# Fitting a minibinder to an archaeal RNA phosphodiesterase

An arginine on one of the target's strands stood out at this site, with acidic and greasy binder side chains gathered around it. It belonged to an RNA 2',3'-cyclic phosphodiesterase from unclassified Candidatus Bathyarchaeota, and the sequence used may be just one domain of that protein. The binder was a helical miniprotein of 66 residues.

Target sequence: MADRCFVSVDVDDAPLMAAFSRAQRAIESTGADVKSVEGENIHITLKFLGEIPESETAQVADLVRSISFKAFTLDFHGVGVFPGMSRPSVIWAGVSGEASEMLAVFTELEKGLRGLGFEPERRPFQPHVTLCRVRSGRNRAQLAEVIEMMKDEVFGPLKVEHIRFKKSILTKSGPIYTTLAESRVLE

Starting binder: MAEGGLSDEEFPMLLDEAFENSEDLDELRRKIEKLLMMIDDIDEEEAKERAEYHLEYGEEYLRARR

Predicted starting complex, target first:
């Protein structure tokens, strides 16, 4: 049985989590056919590794443990969609500014993962969290209106101290994430 | 029968990968249908119907992604 693995930044700030929940409730109130991400599962995905052999798990864990950085702040701001507003499939909350510290950590991670044989991301790095997925066009106009009202929504800061290597185990009650490794604190 | 399902967190990542890596609309469609079968535990006929929502701009997206 292969593990489904990813590297992430956890969202563990209570005010920020509450702000995301309020946005999810506003989206749901449109009557659109959406599924909100459970609050405990909201995170920034830096890299989805998919199913990888357990023999490679230790190598990725060692890589993640070797990464260190000084804590920095991300300011969550704005709501966007993928692939576009005409037919949104995913609704996400973004980060304002260039997020230079997050980009630097991501770049170091990608370099290490490339050395282990993982394909680099083709898209420019854009930190975000997924709020909801959209399942159909029900109440699309009302959904679009609410998304437009939130395009400049301020959610608040997140202090980033670690990146974490995680395994996802799907259960009857949803996914359980297990932390396999985390980056080192730089003083 | 579903192949063990997907979490709501995994769906966005795999959908994005499908849009980024598919060669043409037929491949994109097949990937989205499979994802929907897994996450919503629905059969192929239902998945084909639901996939149309996600594919409306698929051809335009694939062309523009360059």
């Amino acid at each position: 049985m292969a593990d489904r693995c990813f590297v992430s930044v956890d969202v563990d700030d209570a005010p920020l989590m509450a702000a995301f929940s309020r946005a999810q409730r506003a989206i749901e109130s449109t009557g659109a056919d959406v599924k909100s991400v459970e609050g405990e599962n909201i995170h920034i995905t830096l890299k989805f590794l998919g199913e990888i052999p357990e023999s490679e798990t230790a190598q990725v864990a060692d890589l993640v443990r070797s990464i260190s950085f000084k804590a920095f702040t991300l300011d969550f701001h704005g709501v966007g969609v993928f692939p576009g507003m005409s037919r949104p499939s995913v609704i996400w909350a973004g980060v304002s500014g260039e997020a230079s510290e997050m980009l630097a950590v991501f770049t170091e991670l990608e370099k290490g993962l490339r050395g282990l044989g993982f394909e680099p991301e083709r898209r420019p790095f854009q930190p975000h969290v997924t709020l909801c997925r959209v399942r159909s066009g029900r109440n699309r106009a009302q959904l679009a209106e609410v998304i437009e009202m939130m395009k400049d929504e301020v959610f608040g800061p997140l202090k980033v101290e670690h990146i974490r290597f995680k395994k996802s185990i799907l259960t009857k009650s949803g996914p359980i994430y297990t932390t396999l490794a985390e980056s080192r604190v730089l003083e | 029968m579903a192949e063990g399902g997907l979490s709501d967190e995994e769906f966005p990542m795999l959908l994005d990968e499908a849009f980024e890596n598919s060669e043409d609309l037929d491949e994109l469609r097949r990937k989205i249908e499979k994802l929907l079968m897994m996450i919503d535990d629905i059969d192929e006929e239902e998945a084909k119907e639901r996939a149309e929502y996600h594919l409306e701009y698929g051809e335009e997206y694939l062309r523009a992604r360059r």

Every structure and binding change described here was a computational prediction rather than an experimental observation.

That arginine was the target's R133, met by the binder's D8, F11, I39 and D40. Nearby, the binder's first helix lay across the target's F48, V90 and F82, while its third helix ran along the target's loop from P83 to P88. A script chose the mutations, making each variant from the current lead, which at first was the starting design.

## 1. Positions 8 and 39

Changing D to E at position 8 together with I to R at position 39 sharply decreased predicted affinity. D8, in the binder's opening loop, had formed salt bridges with the target's K35 and R133, and I39, in the second helix, had packed against R133. The variant had no reliable modelled arrangement on the target.

Glutamate kept the negative charge but carried it farther from the backbone, while the new arginine put a positive charge beside R133. Either could have upset this patch. The starting design remained the current lead.

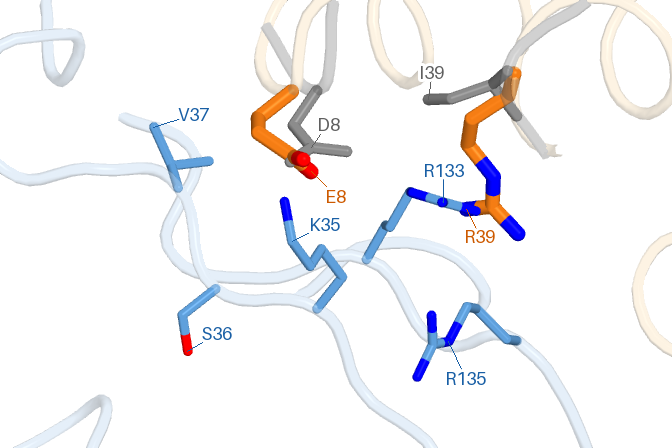
D to E at position 8 and I to R at position 39, laid onto the earlier design's pose near the target's K35, R133 and R135, with old side chains gray, new ones orange and target residues blue. These views use one predicted model apiece and draw its polar contacts as dashes; the discussion ignores those that don't recur across predictions.

## 2. Position 4

With G to K at position 4, predicted binding was greatly reduced, and the mutation was dropped. The binder's G4 had made no lasting contact with the target, and the lysine variant could not be placed with confidence. Its neighbor G5 did form a backbone hydrogen bond to the target's R4, but the contacts offered no clear explanation for so large an effect.

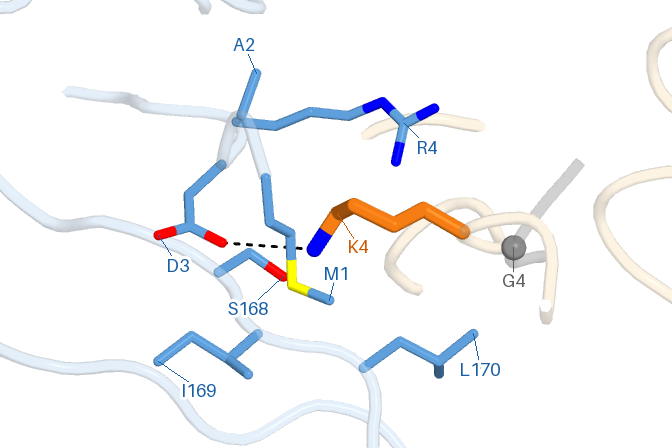
G to K at position 4, with the target's M1, R4, S168 and L170.

## 3. Position 8

Replacing D with F at position 8 was predicted to diminish binding. The ring rested against the target's K35, S36, V37 and R133, and the binder's F11 picked up a contact with the target's V90. However, the salt bridges to K35 and R133 were gone. Between these positive side chains, extra packing seemed a poor substitute for a negative charge, and D8 stayed.

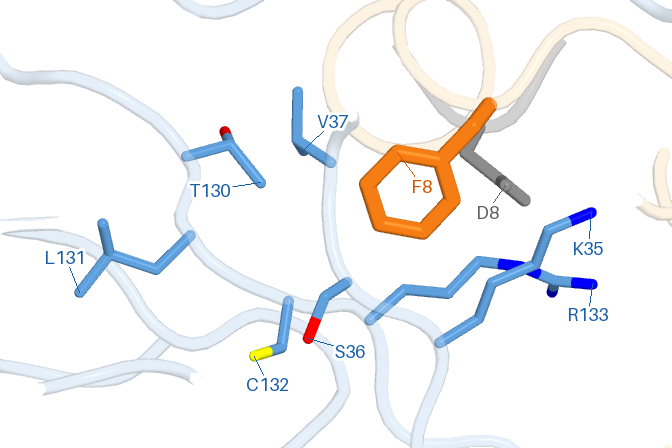
D to F at position 8, with the target's K35, S36, V37 and R133.

## 4. Position 16

Predicted affinity increased on changing D to A at position 16, in the first helix. The aspartate had lain against the target's F82 and formed a salt bridge with its R123. Alanine gave up that bridge but packed against both residues, and the binder's N21 gained a hydrogen bond to the target's R122.

A charged group pressed against a phenyl ring gives up favorable contact with water, and aspartate is also a poor helix former. Alanine eases both problems, which may have outweighed the lost salt bridge. This variant became the current lead.

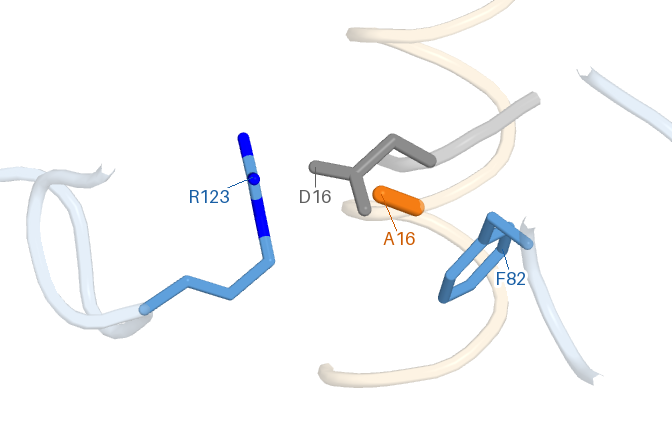
D to A at position 16, with the target's F82 and R123.

## 5. Positions 5 and 57

The pairing of G to A at position 5 with Y to F at position 57 was predicted to diminish binding severely. In the current lead, the backbone of G5 hydrogen-bonded to the target's R4, and Y57 in the third helix leaned on the target's S86 and R87. No dependable complex emerged for the variant.

Both mutations were chemically small. An added methyl group can rule out loop shapes open to glycine, and a lost hydroxyl makes a ring less comfortable in polar surroundings. Their effects could not be separated, and neither was kept.

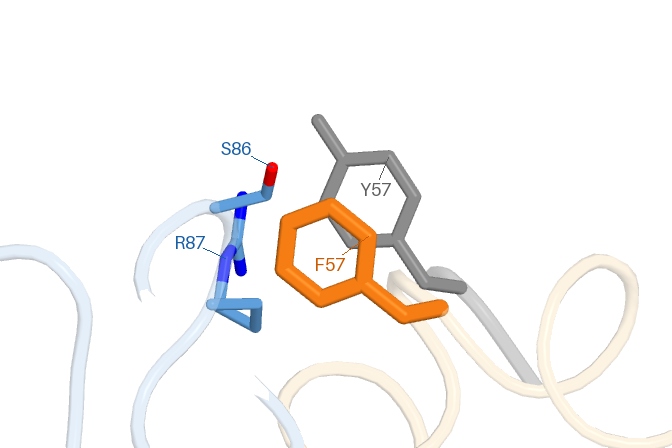
Y to F at position 57, laid onto the earlier design's pose beside the target's S86 and R87.

## 6. Positions 7 and 53

Predicted binding fell steeply with S to L at position 7 and Y to H at position 53, so both were discarded. The binder's S7 had touched the target's P175. Y53 had nestled among the target's R87, P88, V134, S136 and G137, with a backbone hydrogen bond to R87 and a hydrogen bond to the backbone of P88.

The variant's position on the target was too uncertain to interpret. Histidine may have been too short to fill the tyrosine's niche, though a bulky leucine in the opening loop could also have been responsible.

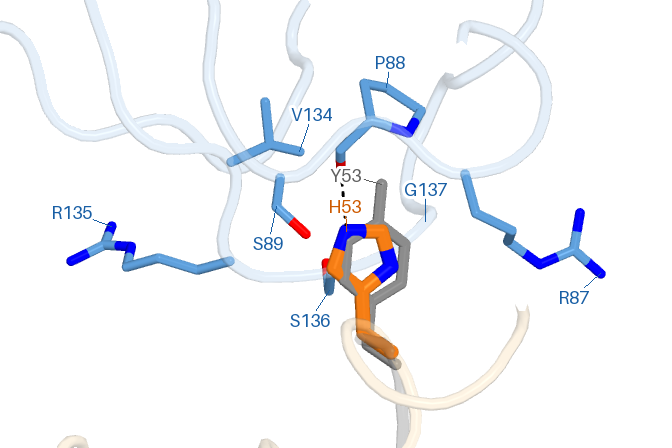
Y to H at position 53, with the target's R87, P88, V134, S136 and G137.

## 7. Positions 15 and 57

Combining L to Q at position 15 with Y to L at position 57 decreased predicted affinity. L15, in the first helix, had packed on the target's F82, whereas glutamine hydrogen-bonded to the target's S89. L57 touched the target's P83 and R87, where tyrosine had touched S86 and R87.

The effects spread. The binder's P12 gained contact with F82, but its G5, S7 and E9 lost their contacts with the target's R4, P175 and V37, respectively. The binder's R50 also came close to the similarly charged target residue R135. The whole binder may have shifted, though neither mutation could be singled out. The current lead was unchanged.

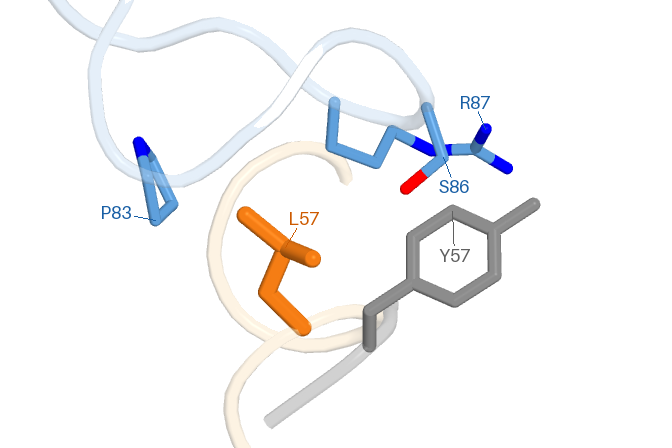
Y to L at position 57, with the target's P83, S86 and R87.

## 8. Position 8

D to G at position 8 reduced predicted binding. With no side chain, this position lost its salt bridges to the target's K35 and R133 and made no stable contact in their place. The binder's F11 gained the target's V90, but G5 let go of the target's R4, S7 of P175, and Y57 of S86. As with phenylalanine, the missing charge was a likely cause, and the aspartate was retained.

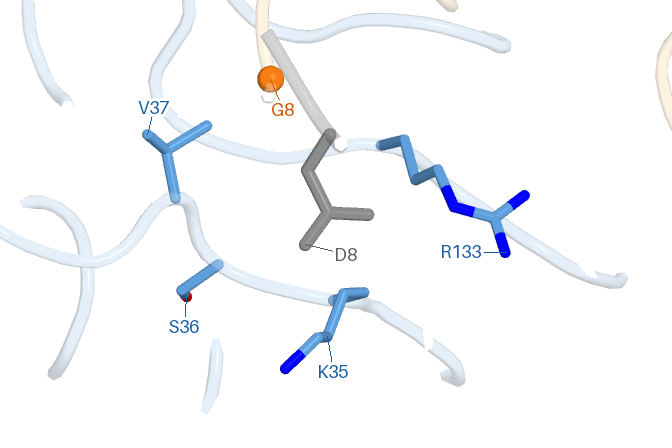
D to G at position 8, with the target's K35, S36, V37 and R133.

## 9. Position 39

Trimming I to V at position 39 was predicted to boost binding. Valine packed against the target's R133 just as isoleucine had, while the binder's L15 lost its contact with the target's F82. These contacts did not explain the gain. Possibly the smaller, still nonpolar side chain fitted more easily beside the arginine. The variant took over as the current lead, carrying A16 and V39.

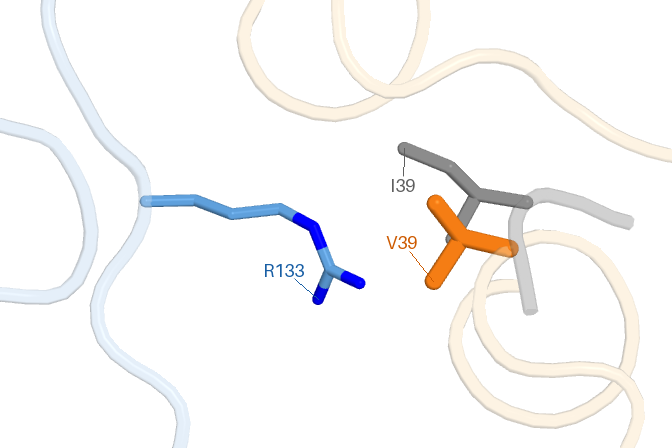
I to V at position 39, with the target's R133.

## 10. Position 8

When D was changed to S at position 8, predicted affinity decreased. Serine hydrogen-bonded to the target's R133, but the salt bridges with R133 and K35 disappeared. An aromatic ring, no side chain and now a small polar group had all fallen short of aspartate, which pointed to its negative charge as the important feature. D8 was again kept.

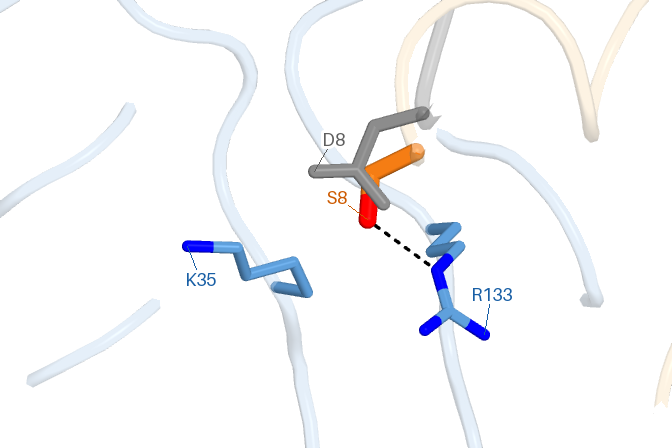
D to S at position 8, with the target's K35 and R133.

## 11. Position 50

Predicted binding was reduced by R to Q at position 50, in the third helix. Neither side chain made persistent contact with the target, so the interface gave no explanation. The arginine might have helped steady the binder's own structure, but that was only a guess. R50 stayed in place.

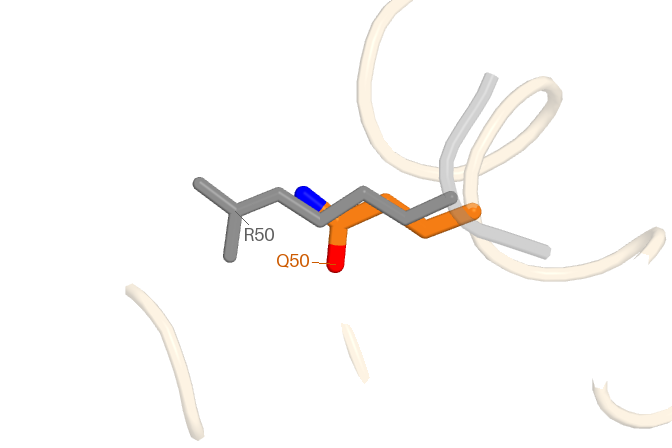
R to Q at position 50, with no target residue close enough to be drawn.

## 12. Positions 10 and 11

E to Q at position 10 plus F to E at position 11 brought a large decrease in predicted affinity. At the start of the first helix, E10 had formed a salt bridge with the target's R4 and packed against R4 and F48, while F11 had rested on the target's R133. The variant yielded no trustworthy bound structure.

One mutation neutralized the partner of R4, and the other removed a broad nonpolar surface beside R133. Either loss could have mattered, and both mutations were set aside.

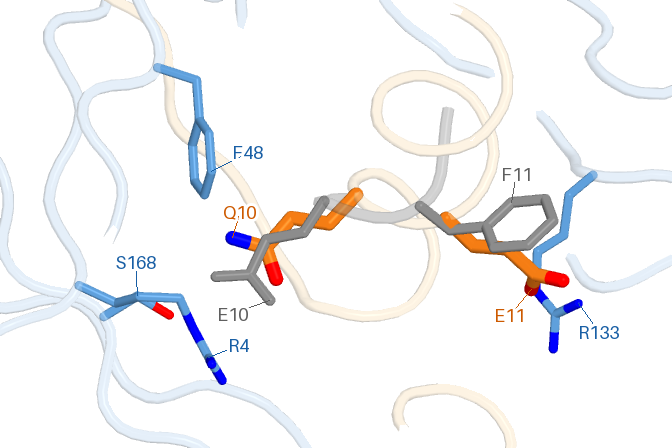
E to Q at position 10 and F to E at position 11, laid onto the earlier design's pose near the target's R4, F48 and R133.

## 13. Position 10

On its own, E to S at position 10 was predicted to diminish binding greatly. Short, neutral serine held on to neither R4 nor F48 of the target. The binder's G5 and E9 also lost their hydrogen bonds to the target's R4 and N41, and V39 came away from R133.

New packing of the binder's L6, F11 and L15 against the target's R4, V90 and F82, respectively, did not make up the difference. Glutamate's charge and reach probably helped anchor this end of the helix, and it was retained.

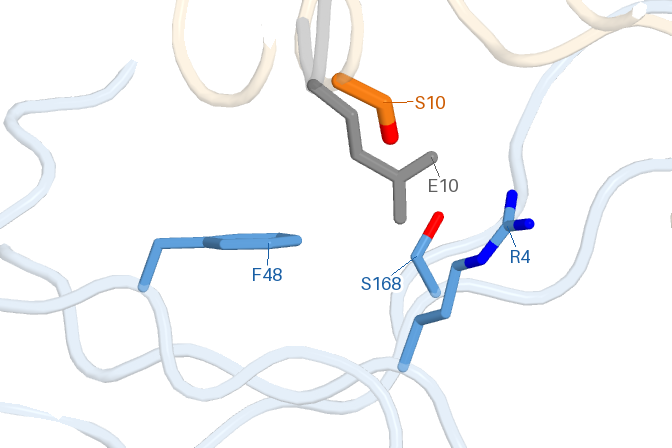
E to S at position 10, with the target's R4, F48 and S168.

## 14. Positions 11 and 57

Predicted binding was much reduced by F to S at position 11 combined with Y to D at position 57. In the current lead, F11 lay against the target's R133, and Y57 against its P83 and S86. The variant's placement could not be established.

Small polar side chains had replaced aromatic rings in separate parts of the interface. Lost packing was a plausible cause, but its share at each position was unknown. Neither mutation went forward.

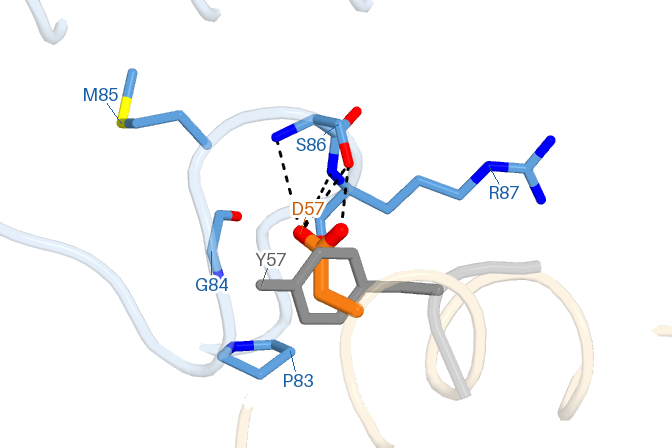
Y to D at position 57, with the target's P83, G84, S86 and R87.

## 15. Positions 4 and 56

With G to K at position 4 and E to G at position 56, predicted binding was improved. The binder's G4 had only grazed the target's R4, and lysine made no lasting contact. E56, in the third helix, had packed against the target's R87 and formed a salt bridge with it, whereas glycine scarcely reached it. Meanwhile, the binder's E52 gained a backbone hydrogen bond to R87, and L15 returned to the target's F82.

Removing the glutamate may have let R87 settle differently against the helix. Yet the same lysine had greatly reduced predicted binding in variant 2, before A16 and V39 were present, so its effect seemed to depend on context. Neither mutation could be credited alone, and both were carried into the new lead.

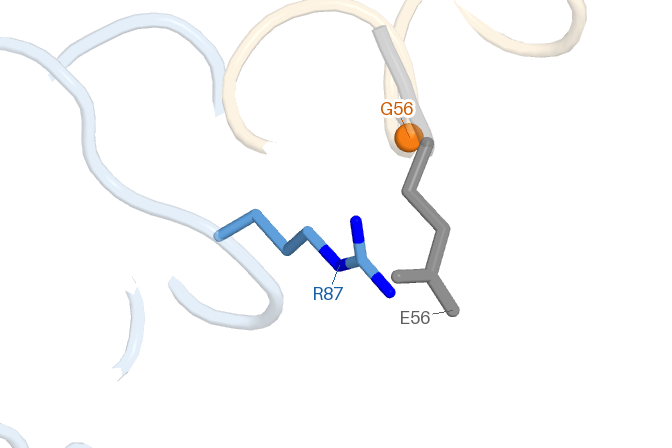
E to G at position 56, with the target's R87.

## The final design

Variant 15 was the best overall, with a confidently modelled interface and far higher predicted affinity than the start. It carried G to K at position 4, D to A at position 16, I to V at position 39 and E to G at position 56.

Final binder: MAEKGLSDEEFPMLLAEAFENSEDLDELRRKIEKLLMMVDDIDEEEAKERAEYHLGYGEEYLRARR

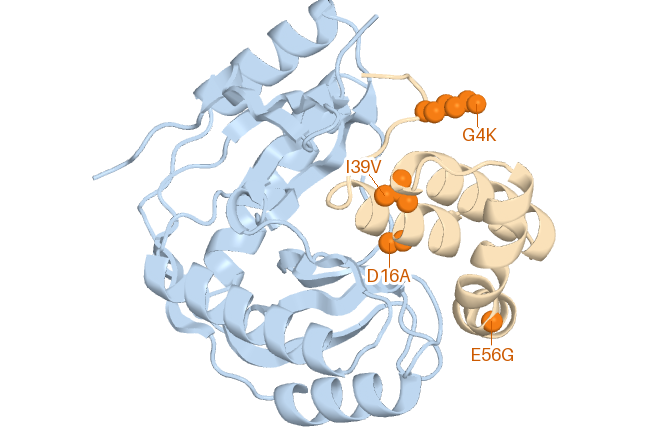
The whole final complex, with the target pale blue, the binder pale orange and side chains that differ from the start as orange spheres.

## What this target wants from a binder

The predictions most clearly favored acidic side chains at binder positions 8 and 10: aspartate facing the target's K35 and R133, and glutamate reaching its R4. Every neutral replacement tested alone at these positions lowered predicted affinity. Around R133, the preferred design also had F11, acidic D40 and a compact nonpolar residue at position 39, where valine outperformed isoleucine.

Against the target's F82, the predictions favored alanine over aspartate at binder position 16, within a nonpolar and aromatic face that included L15, F19 and Y61. The binder's P12 and M13 extended that face over the target's V90 and F48. In the third helix, Y53 and Y57 packed along the target's P83 to P88 loop, and H54 hydrogen-bonded to its S89. The case for F11, Y53 and Y57 was suggestive, since each was only ever changed alongside another position.

The predictions argued against neutralizing positions 8 or 10 and, less firmly, against replacing those aromatic rings or putting a positive charge at position 39. They also favored keeping R50 despite its lack of a steady contact. Not every salt bridge needed preserving, since those from binder positions 16 and 56 both vanished in variants with improved predicted binding.